# Editing a nanobody against an acyl carrier protein

The target was an acyl carrier protein from Microbacteriaceae, one of a family of small proteins that hold growing acyl chains during biosynthesis.

Target sequence: MADRAQFLSFLEEILEAPGGSVAFESDLEELGWDSLSDLGFIAGVDERFGKTVDPERLAESETPNDLYTLVFG

The binder was a 121-residue nanobody, numbered here sequentially along the chain rather than by an antibody scheme.

Starting design: QVQLQESGGGLVQAGGSLRLSCAASGRTARIHAMGWFRQAPGKEREFVAAIYIITGITNYADSVKGRFTISRDNAKNTVYLQMNSLKPEDTAVYYCAANLVVSPELVFKYWGQGTQVTVSS

The predicted pose of the binder on its target:
């Protein structure tokens, strides 16, 4: 996967989580991902990757892998 | 999944007040807005009020402005509808709803079972 480390680092910034604490198979709920995280993700994806997040697909996401697929898949 | 449970409905005389409550449970951390809808017999379900969780911004149907107030508790899992100056035309089943989709349009995908409000003259 291109940009794997960059993407996980981006999620760690949103969560204010330690480096290495987020894996693609992690549970977003257990990581503390909340509605503010959703907003930060939408804004950050636009700013850093120039892409528009589908908000209905975002609402269905459960893992960082789901988030990655939403943006790059 | 999100579960919503309404309470506080009942029978009240015109001019009276009621306070409805809606408790959210399940995966509530990603709720962006909660709201109230109502449905009178033989009519379509209609919007009453909504509150955006992060900003606290509220919206009301014209028919209830100045009489109803939507609010939420500090724990962010319960919303309230304070209904003052009730009229017989407010008689309906009141439904709580939750929106998890971040978009310009409020799209409510989770619904409670409803609580009956009856306003007698």
């Amino acid at each position: 996967m291109a940009d794997r480390a960059q993407f996980l680092s981006f999620l760690e910034e949103i969560l204010e989580a330690p480096g290495g604490s987020v894996a693609f198979e992690s549970d977003l709920e257990e990581l503390g991902w909340d509605s503010l995280s959703d907003l930060g993700f939408i804004a950050g994806v636009d700013e850093r990757f120039g892409k528009t997040v589908d908000p209905e697909r975002l609402a269905e996401s459960e893992t960082p892998n789901d988030l990655y697929t939403l943006v790059f898949g | 999944q999100v579960q919503l449970q309404e309470s506080g409905g009942g029978l009240v005389q015109a001019g009276g007040s009621l306070r409805l409550s809606c408790a959210a449970s399940g995966r509530t951390a990603r709720i962006h807005a909660m709201g109230w809808f109502r449905q009178a017999p033989g009519k379509e379900r209609e919007f009453v009020a909504a509150i955006y969780i992060i900003t606290g911004i509220t919206n009301y149907a014209d028919s209830v402005k100045g009489r109803f107030t939507i609010s939420r508790d500090n724990a962010k899992n319960t919303v309230y509808l304070q209904m003052n100056s009730l009229k017989p035309e407010d008689t309906a089943v009141y439904y709580c709803a939750a929106n998890l989709v971040v978009s310009p349009e409020l799209v409510f995908k989770y619904w409670g079972q409803g609580t009956q409000v009856t306003v007698s003259s």

The site on the target combined helical residues (Leu28, Glu29, Ser35, Leu36, Asp38, Leu39, Ile42, Pro55, Glu56, Leu58 and Ala59) with the loop residues Trp33, Asp34 and Ser61. It offered both acidic side chains and hydrophobic surface to the nanobody's three binding loops, CDR1, CDR2 and CDR3.

All structures were predicted, and each outcome was inferred from a computed rating of the interface, not measured. Every mutant was built on, and compared with, the leading design at the time, called the incumbent.

## Arg27Asn and Ala29His

In the binder's CDR1, Arg27 formed a salt bridge with the target's Glu29. Ala29 rested against the target's Asp34 and shared a backbone hydrogen bond with its Ser35.

The mutant scored far below the starting design. His29 kept alanine's contacts, but Asn27 only grazed Glu29. The binder's Arg30 also settled against the target's Asp38 and lost a hydrogen bond to Ser61. Losing the charge pair may have hurt, as may the extra bulk at position 29.

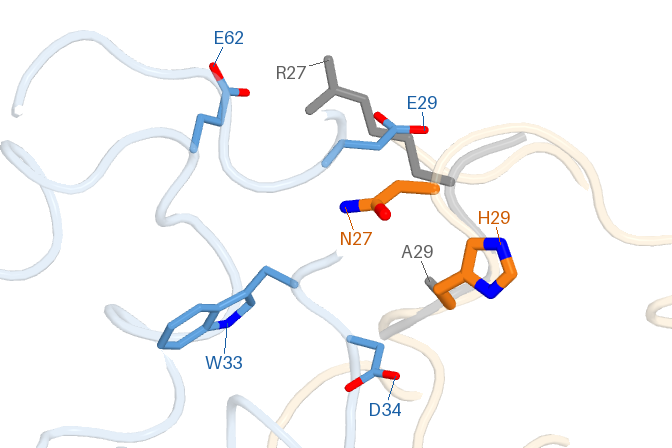
Ala29His and Arg27Asn near the target's Glu29, Trp33 and Asp34, with old side chains gray, new ones orange and target residues blue. Each close-up shows one of several predicted models, with close polar atoms joined by dashes; the text follows the consensus of the predictions, so the two can differ.

## Arg30Gln, Ile31Leu, Val101Leu and Val102Phe

The binder's Arg30 lay against the target's Trp33 and Asp34, formed a salt bridge with Asp38, and hydrogen-bonded to Ser61 and the backbones of Leu58 and Ser61. Beside it, Ile31 brushed the target's Ser35. In CDR3, Val101 covered the target's Pro55 and Glu56, while Val102 met Leu39 and Ile42.

Together, these edits were expected to reduce affinity sharply. The mutant could not be placed reliably on the target. Removing arginine's charge and reach was a plausible cause, but enlarging both valines could also have spoiled the fit.

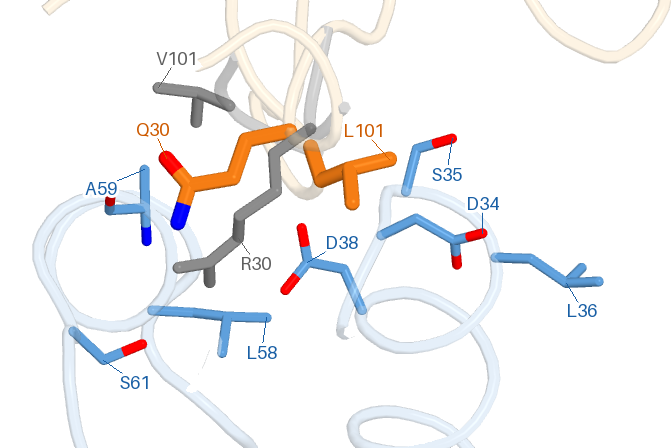
Arg30Gln and Val101Leu, overlaid on the earlier design's pose, with the target's Asp34, Asp38, Leu58 and Ser61.

## Thr55Gly and Asn99Thr

Neither the binder's Thr55, in CDR2, nor its Asn99, in CDR3, touched the target consistently.

This pair scored above the starting design and became the incumbent. The new residues stayed clear of the target too, so contacts did not explain the gain. Glycine allows backbone angles that threonine disfavors, and either edit might have helped its loop settle.

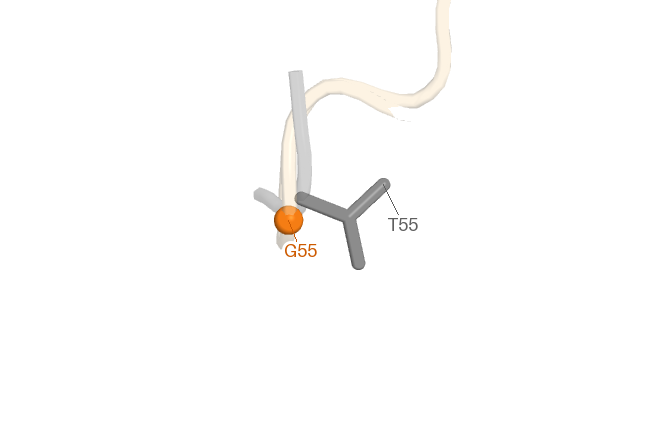
Thr55Gly, with no target residue close enough to be drawn.

## Ile31Val, Leu100Arg, Ser103Asn and Lys109Glu

The binder's Ile31 and Leu100 lightly touched the target's Ser35 and Ala59, respectively. Further along CDR3, Ser103 sat against the target's Pro55, and Lys109 formed a salt bridge with Glu56.

The mutant scored about level with the incumbent and was not kept. Val31 still brushed Ser35, and Arg100 gained a hydrogen bond to the backbone of Ala59, while Asn103 and Glu109 made no lasting contact. Either gains offset losses, or the Lys109 salt bridge contributed little.

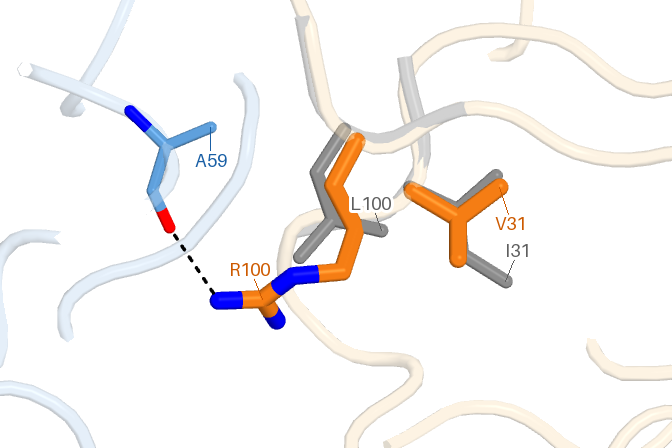
Leu100Arg and Ile31Val, shown with the target's Ala59.

## Ser103Thr and Pro104Ile

Of these CDR3 neighbors, Ser103 met the target's Pro55, whereas Pro104 had no regular partner on the target.

Predicted affinity was essentially unchanged, and the incumbent stayed. Thr103 kept the Pro55 contact and Ile104 added none, suggesting that this stretch accepted more hydrophobic side chains without making use of them.

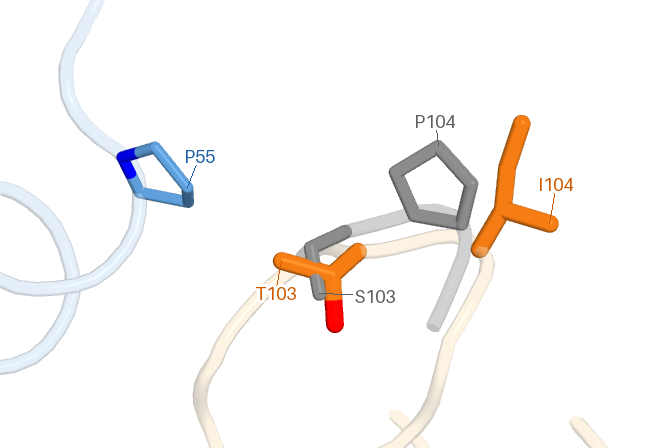
Ser103Thr and Pro104Ile beside the target's Pro55.

## Arg30His and Leu100Ile

The binder's Arg30 reached from the target's Trp33 and Asp34 to Asp38, Leu58 and Ser61. Leu100 only skimmed the target's Ala59.

The result fell far below the incumbent. His30 hydrogen-bonded to Asp38 and the backbones of Leu58 and Ser61, and pressed against Asp38, Leu58 and Ala59. However, it gave up the salt bridge and the contacts with Trp33 and Asp34. Ile100 sat more closely against Ala59.

Nearby, the binder's Arg27 reached the target's Asp27 and Glu62, its Thr28 gained a backbone hydrogen bond to Glu29, and its Ala29 left Asp34. These new contacts apparently could not make up for the lost ones, perhaps because histidine is shorter than arginine and usually uncharged.

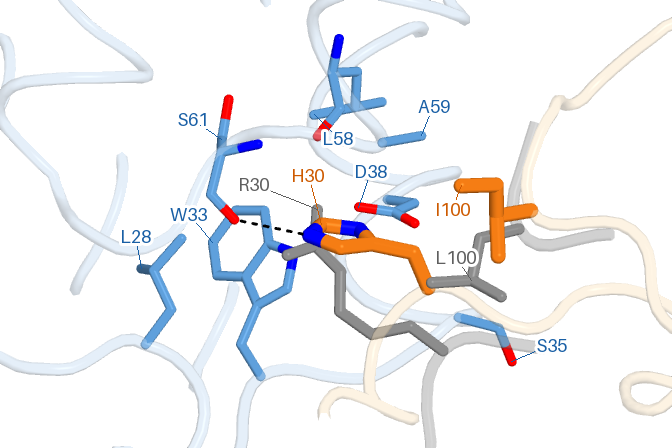
Arg30His and Leu100Ile with the target's Trp33, Asp38, Leu58, Ala59 and Ser61.

## Ile31Arg and Val101Arg

The binder's Ile31 lay at the fringe of the target's Ser35, and Val101 rested on Pro55 and Glu56.

The two arginines were expected to reduce affinity greatly, and no dependable binding arrangement emerged. Although the target was acidic, long charged side chains may have fitted poorly where compact hydrophobic ones had been.

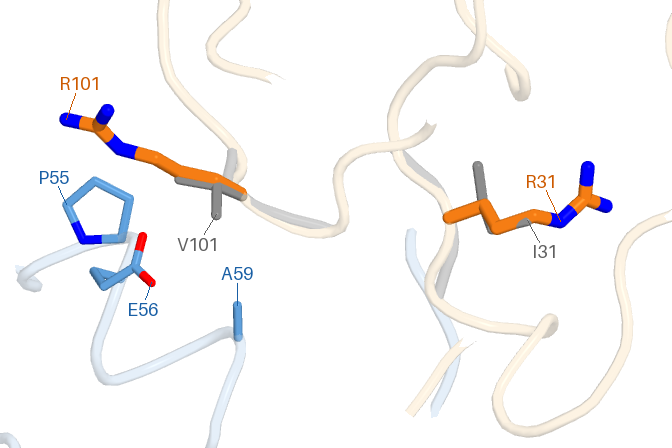
Val101Arg and Ile31Arg, shown with the target's Pro55, Glu56 and Ala59.

## Arg27Gly, Ala29Pro, Arg30Leu and Leu100Val

In this incumbent, the binder's Arg27 only grazed the target's Glu29 and Ser61. Ala29 held its backbone bond to Ser35, Arg30 its network around Asp38, and Leu100 its faint touch on Ala59.

The mutant scored far lower, with its position on the target uncertain. Likely causes were plentiful: CDR1 lost both arginines, leucine cannot form side-chain hydrogen bonds, and proline lacks a backbone NH to donate.

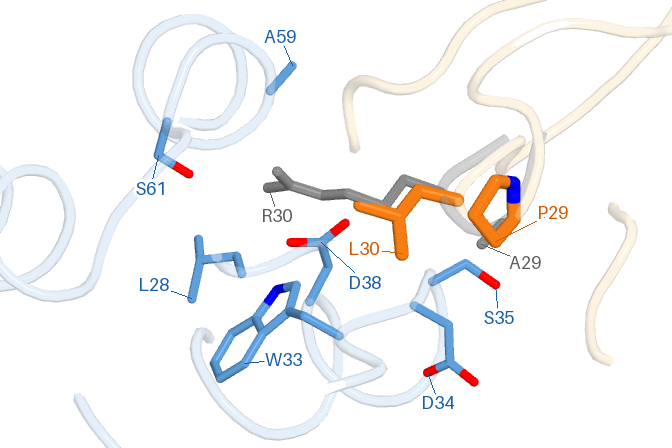
Arg30Leu and Ala29Pro, overlaid on the earlier design's pose, with the target's Trp33, Asp34, Ser35 and Asp38.

## Ala29Phe, Ile31Leu, Ile54Asn and Leu100Arg

In CDR2, Ile54 nestled against the target's Leu36 and Leu39. The binder's Ala29 met Asp34 and Ser35, while Ile31 and Leu100 made only glancing contacts with Ser35 and Ala59.

A large drop in affinity was predicted, and the complex could not be modelled with confidence. Polar asparagine was probably a poor partner for the leucines, and phenylalanine may have crowded CDR1. Leu100Arg had appeared in a neutral mutant, making it a weaker suspect.

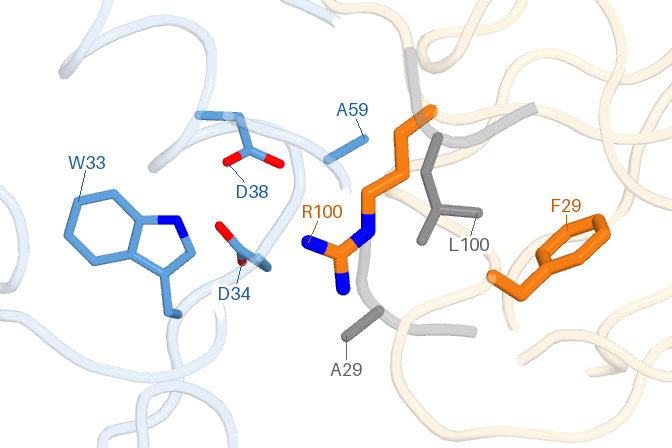
Leu100Arg and Ala29Phe, overlaid on the earlier design's pose, with the target's Trp33, Asp34, Asp38 and Ala59.

## Ile57Ser, Thr99Ser, Val101Thr and Ser103Thr

The binder's Ile57, in CDR2, and Thr99 had no consistent target contacts. Val101 lay over the target's Pro55 and Glu56, and Ser103 also met Pro55.

This combination scored far below the incumbent. Both new threonines kept the old contacts and neither serine gained any, so the contacts offered no explanation. One possibility was that Thr101 put a hydroxyl where Pro55 favored a methyl group; another was that Ser99 altered the shape of CDR3.

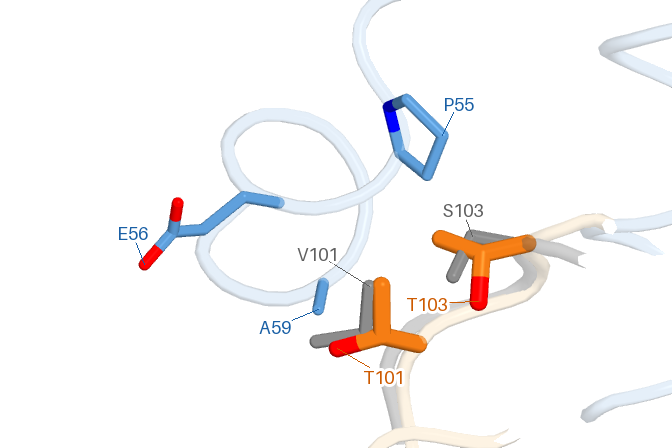
Val101Thr and Ser103Thr near the target's Pro55, Glu56 and Ala59.

## Ala29Phe and Ile54Ala

The binder's Ala29 touched the target's Asp34 and bonded to the backbone of Ser35. Ile54 spanned the target's Leu36 and Leu39.

The pair was expected to reduce affinity. Phe29 lost both of alanine's interactions and met the target's Glu29 instead, while the binder's Arg30 traded its Asp34 contact for Ala59. Ala54 reached Leu36 but not Leu39. One side chain seemed too large and the other too small, though their effects could not be separated.

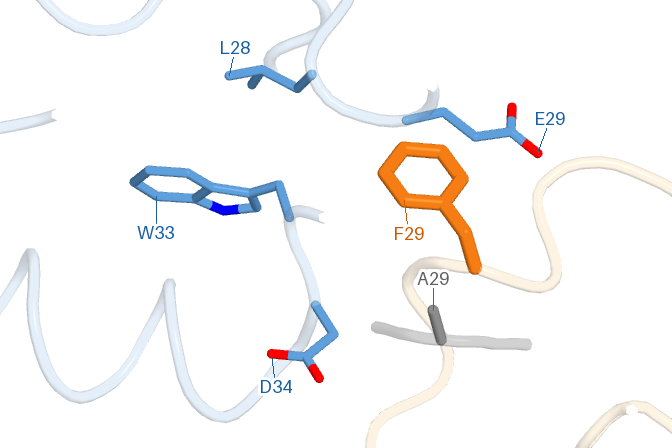
Ala29Phe with the target's Leu28, Glu29, Trp33 and Asp34.

## Tyr52Leu, Ile57Ser, Ser103Thr and Pro104Ile

Among these binder residues, only Ser103 regularly touched the target, at Pro55. Tyr52 and Ile57 in CDR2, and Pro104 in CDR3, did not.

The mutant scored above the incumbent and replaced it, carrying all four edits forward. Thr103 stayed on Pro55 and the others gained no partners, leaving the improvement unexplained by contacts. Because the CDR3 pair had been neutral by itself, the CDR2 edits probably contributed, alone or in combination with it.

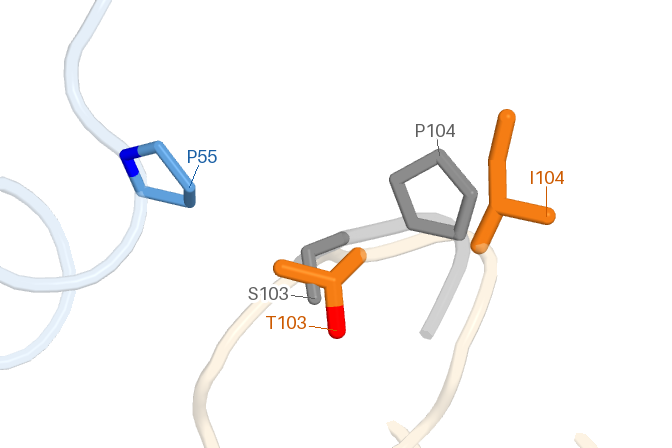
Ser103Thr and Pro104Ile, shown with the target's Pro55.

## Arg30Gln and Ile53Thr

The binder's Arg30 still held its salt bridge to the target's Asp38 and its hydrogen bonds to Leu58 and Ser61. Ile53, in CDR2, brushed the target's Ser35.

These edits were expected to reduce affinity substantially. Gln30 retained only the contact with Asp34, and Thr53 lost touch with the target. Since Ile53 had made so little contact, the likelier cause was that glutamine, neutral and shorter, could not sustain arginine's network.

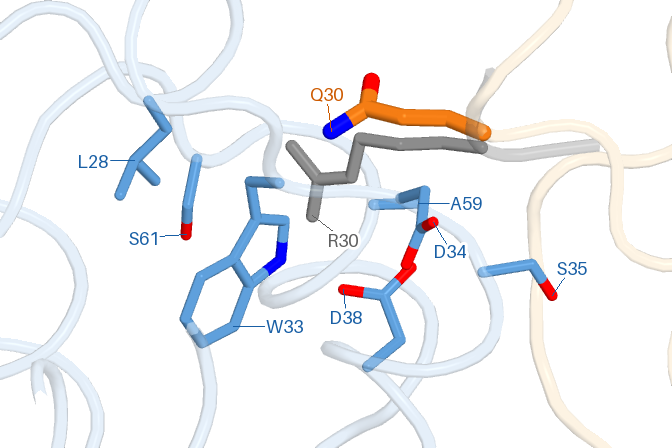
Arg30Gln with the target's Trp33, Asp34, Asp38 and Ser61.

## Arg27Lys and Ile31Asp

In the current incumbent, the binder's Arg27 formed a salt bridge with the target's Glu29, and Ile31 skimmed Ser35.

The mutant landed far below the incumbent and had no reliable docking position. Lysine preserved the positive charge, though not arginine's hydrogen-bonding geometry. Aspartate brought a negative charge toward an already acidic surface, which may have been the greater problem.

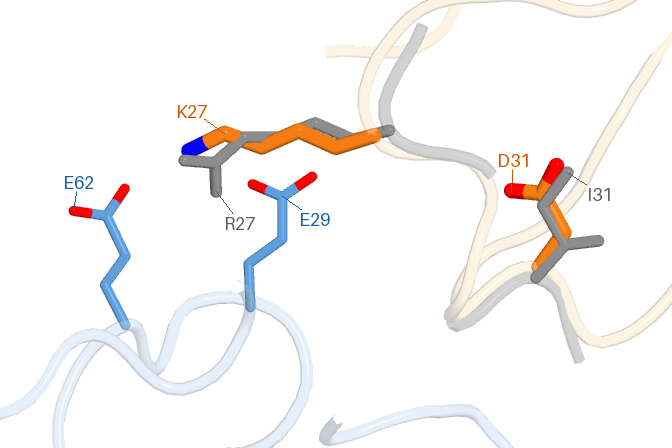
Arg27Lys and Ile31Asp, shown with the target's Glu29 and Glu62.

## Arg30Leu, Ile31Val, Ile53Val and Val101Ile

The binder's Arg30 engaged the target around Asp38 and Ser61. Ile31 and Ile53 each lightly touched Ser35, and Val101 covered Pro55 and Glu56.

Expected affinity fell steeply, and the model could not settle on a placement. Three edits merely added or removed a carbon, so suspicion rested on Arg30Leu, which stripped away both charge and side-chain hydrogen bonding.

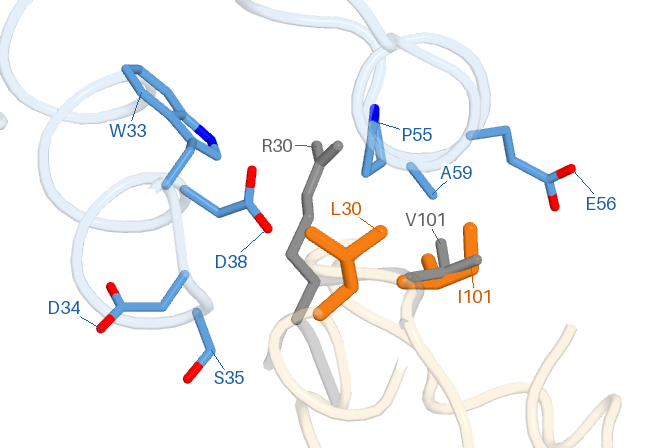
Arg30Leu and Val101Ile, overlaid on the earlier design's pose, with the target's Asp34, Asp38, Pro55 and Glu56.

## Leu100Tyr and Val101Ile

In CDR3, Leu100 just reached the target's Ala59, while Val101 sat against Pro55 and Glu56.

This pair was expected to enhance affinity, and the mutant became the incumbent. Tyr100 still only grazed Ala59, and Ile101 kept valine's partners, so no new contact accounted for the gain. Isoleucine may have covered Pro55 more fully while keeping valine's branched, nonpolar character, but tyrosine could equally have helped.

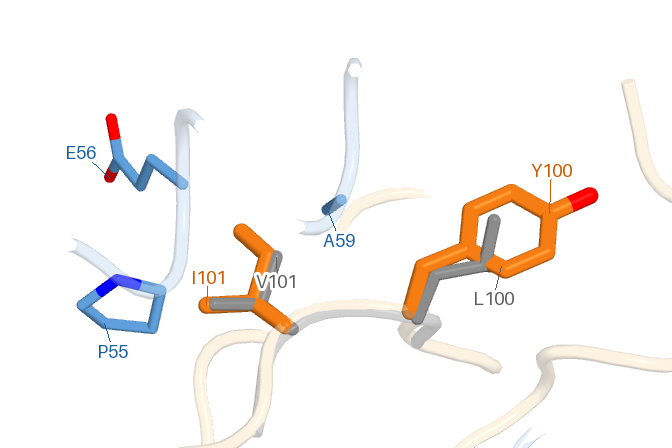
Val101Ile and Leu100Tyr with the target's Pro55, Glu56 and Ala59.

## Ala29Tyr and Arg30Asn

The binder's Ala29 and Arg30 both leaned on the target's Asp34. The first also bonded to the backbone of Ser35, and the second paired with Asp38.

The mutant scored far below the new incumbent, without a trustworthy bound structure. A bulky ring at position 29 and a short, neutral residue at position 30 probably disrupted CDR1's fit, echoing earlier edits at both positions.

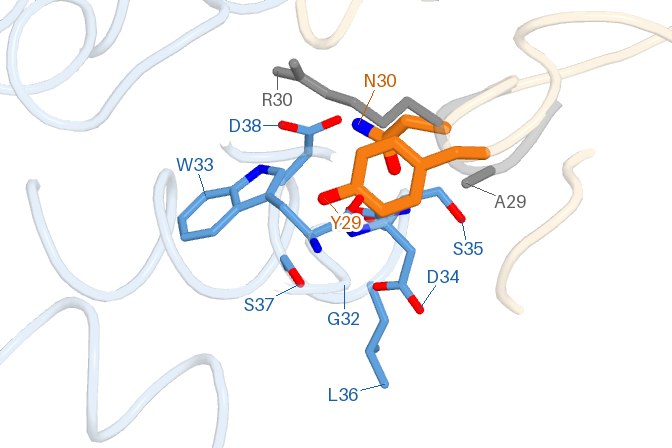
Arg30Asn and Ala29Tyr, overlaid on the earlier design's pose, with the target's Trp33, Asp34, Ser35 and Asp38.

## Ala29His and Ile31Thr

The binder's Ala29 retained its contacts with the target's Asp34 and Ser35, and Ile31 its slight touch on Ser35.

The mutant scored below the incumbent and was set aside. His29 preserved alanine's interactions and also reached the target's Glu29, while Thr31 still brushed Ser35. The contacts did not explain the decline; strain from the larger ring or the added polarity at position 31 might have been responsible.

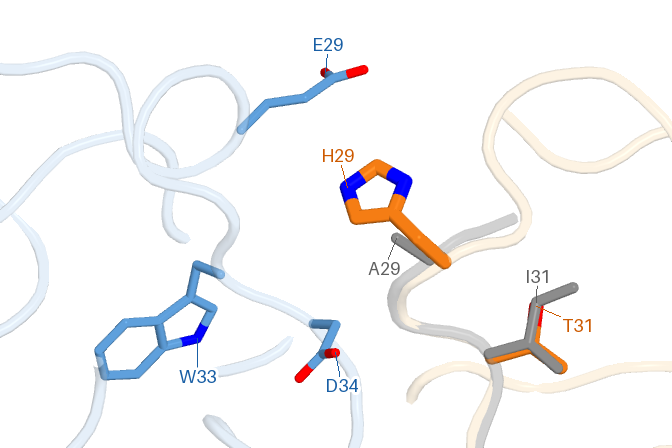
Ala29His and Ile31Thr near the target's Glu29, Trp33 and Asp34.

## The final design

The best design overall was the mutant that introduced Leu100Tyr and Val101Ile. It also carried Tyr52Leu, Thr55Gly, Ile57Ser, Asn99Thr, Ser103Thr and Pro104Ile, with CDR1 unchanged. It scored far above the starting design, and its interface was predicted with confidence.

Final design: QVQLQESGGGLVQAGGSLRLSCAASGRTARIHAMGWFRQAPGKEREFVAAILIIGGSTNYADSVKGRFTISRDNAKNTVYLQMNSLKPEDTAVYYCAATYIVTIELVFKYWGQGTQVTVSS

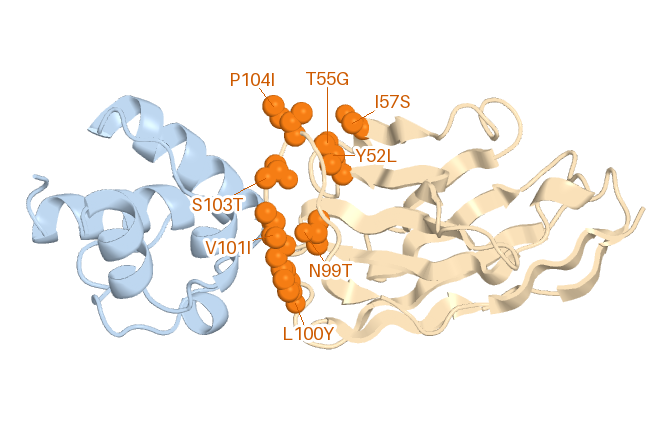
The whole final complex, with the target pale blue, the binder pale orange and side chains that differ from the start as orange spheres.

## What this target wants from a binder

The predictions favored a charged CDR1, above all Arg30, paired with the target's Asp38 and hydrogen-bonded to Leu58 and Ser61. Every mutant that replaced it scored far lower, although it was never edited alone. The same held for the binder's Arg27, opposite the target's Glu29. At binder position 29, small alanine was preferred, against the target's Asp34 and the backbone of Ser35.

Elsewhere, the predictions favored branched hydrophobic side chains: the binder's Ile54 against the target's Leu36 and Leu39, Ile101 over Pro55 and Glu56, and Val102 against Ile42. Serine or threonine at binder position 103 suited Pro55. Improvements came with edits that preserved these contacts, often at positions with little or no direct contact.

The predictions argued against losing either CDR1 arginine, placing a ring at binder position 29, shrinking Ile54, or putting polar or charged side chains at positions 31, 54 and 101. Because edits always came in groups, each of these preferences remained an inference.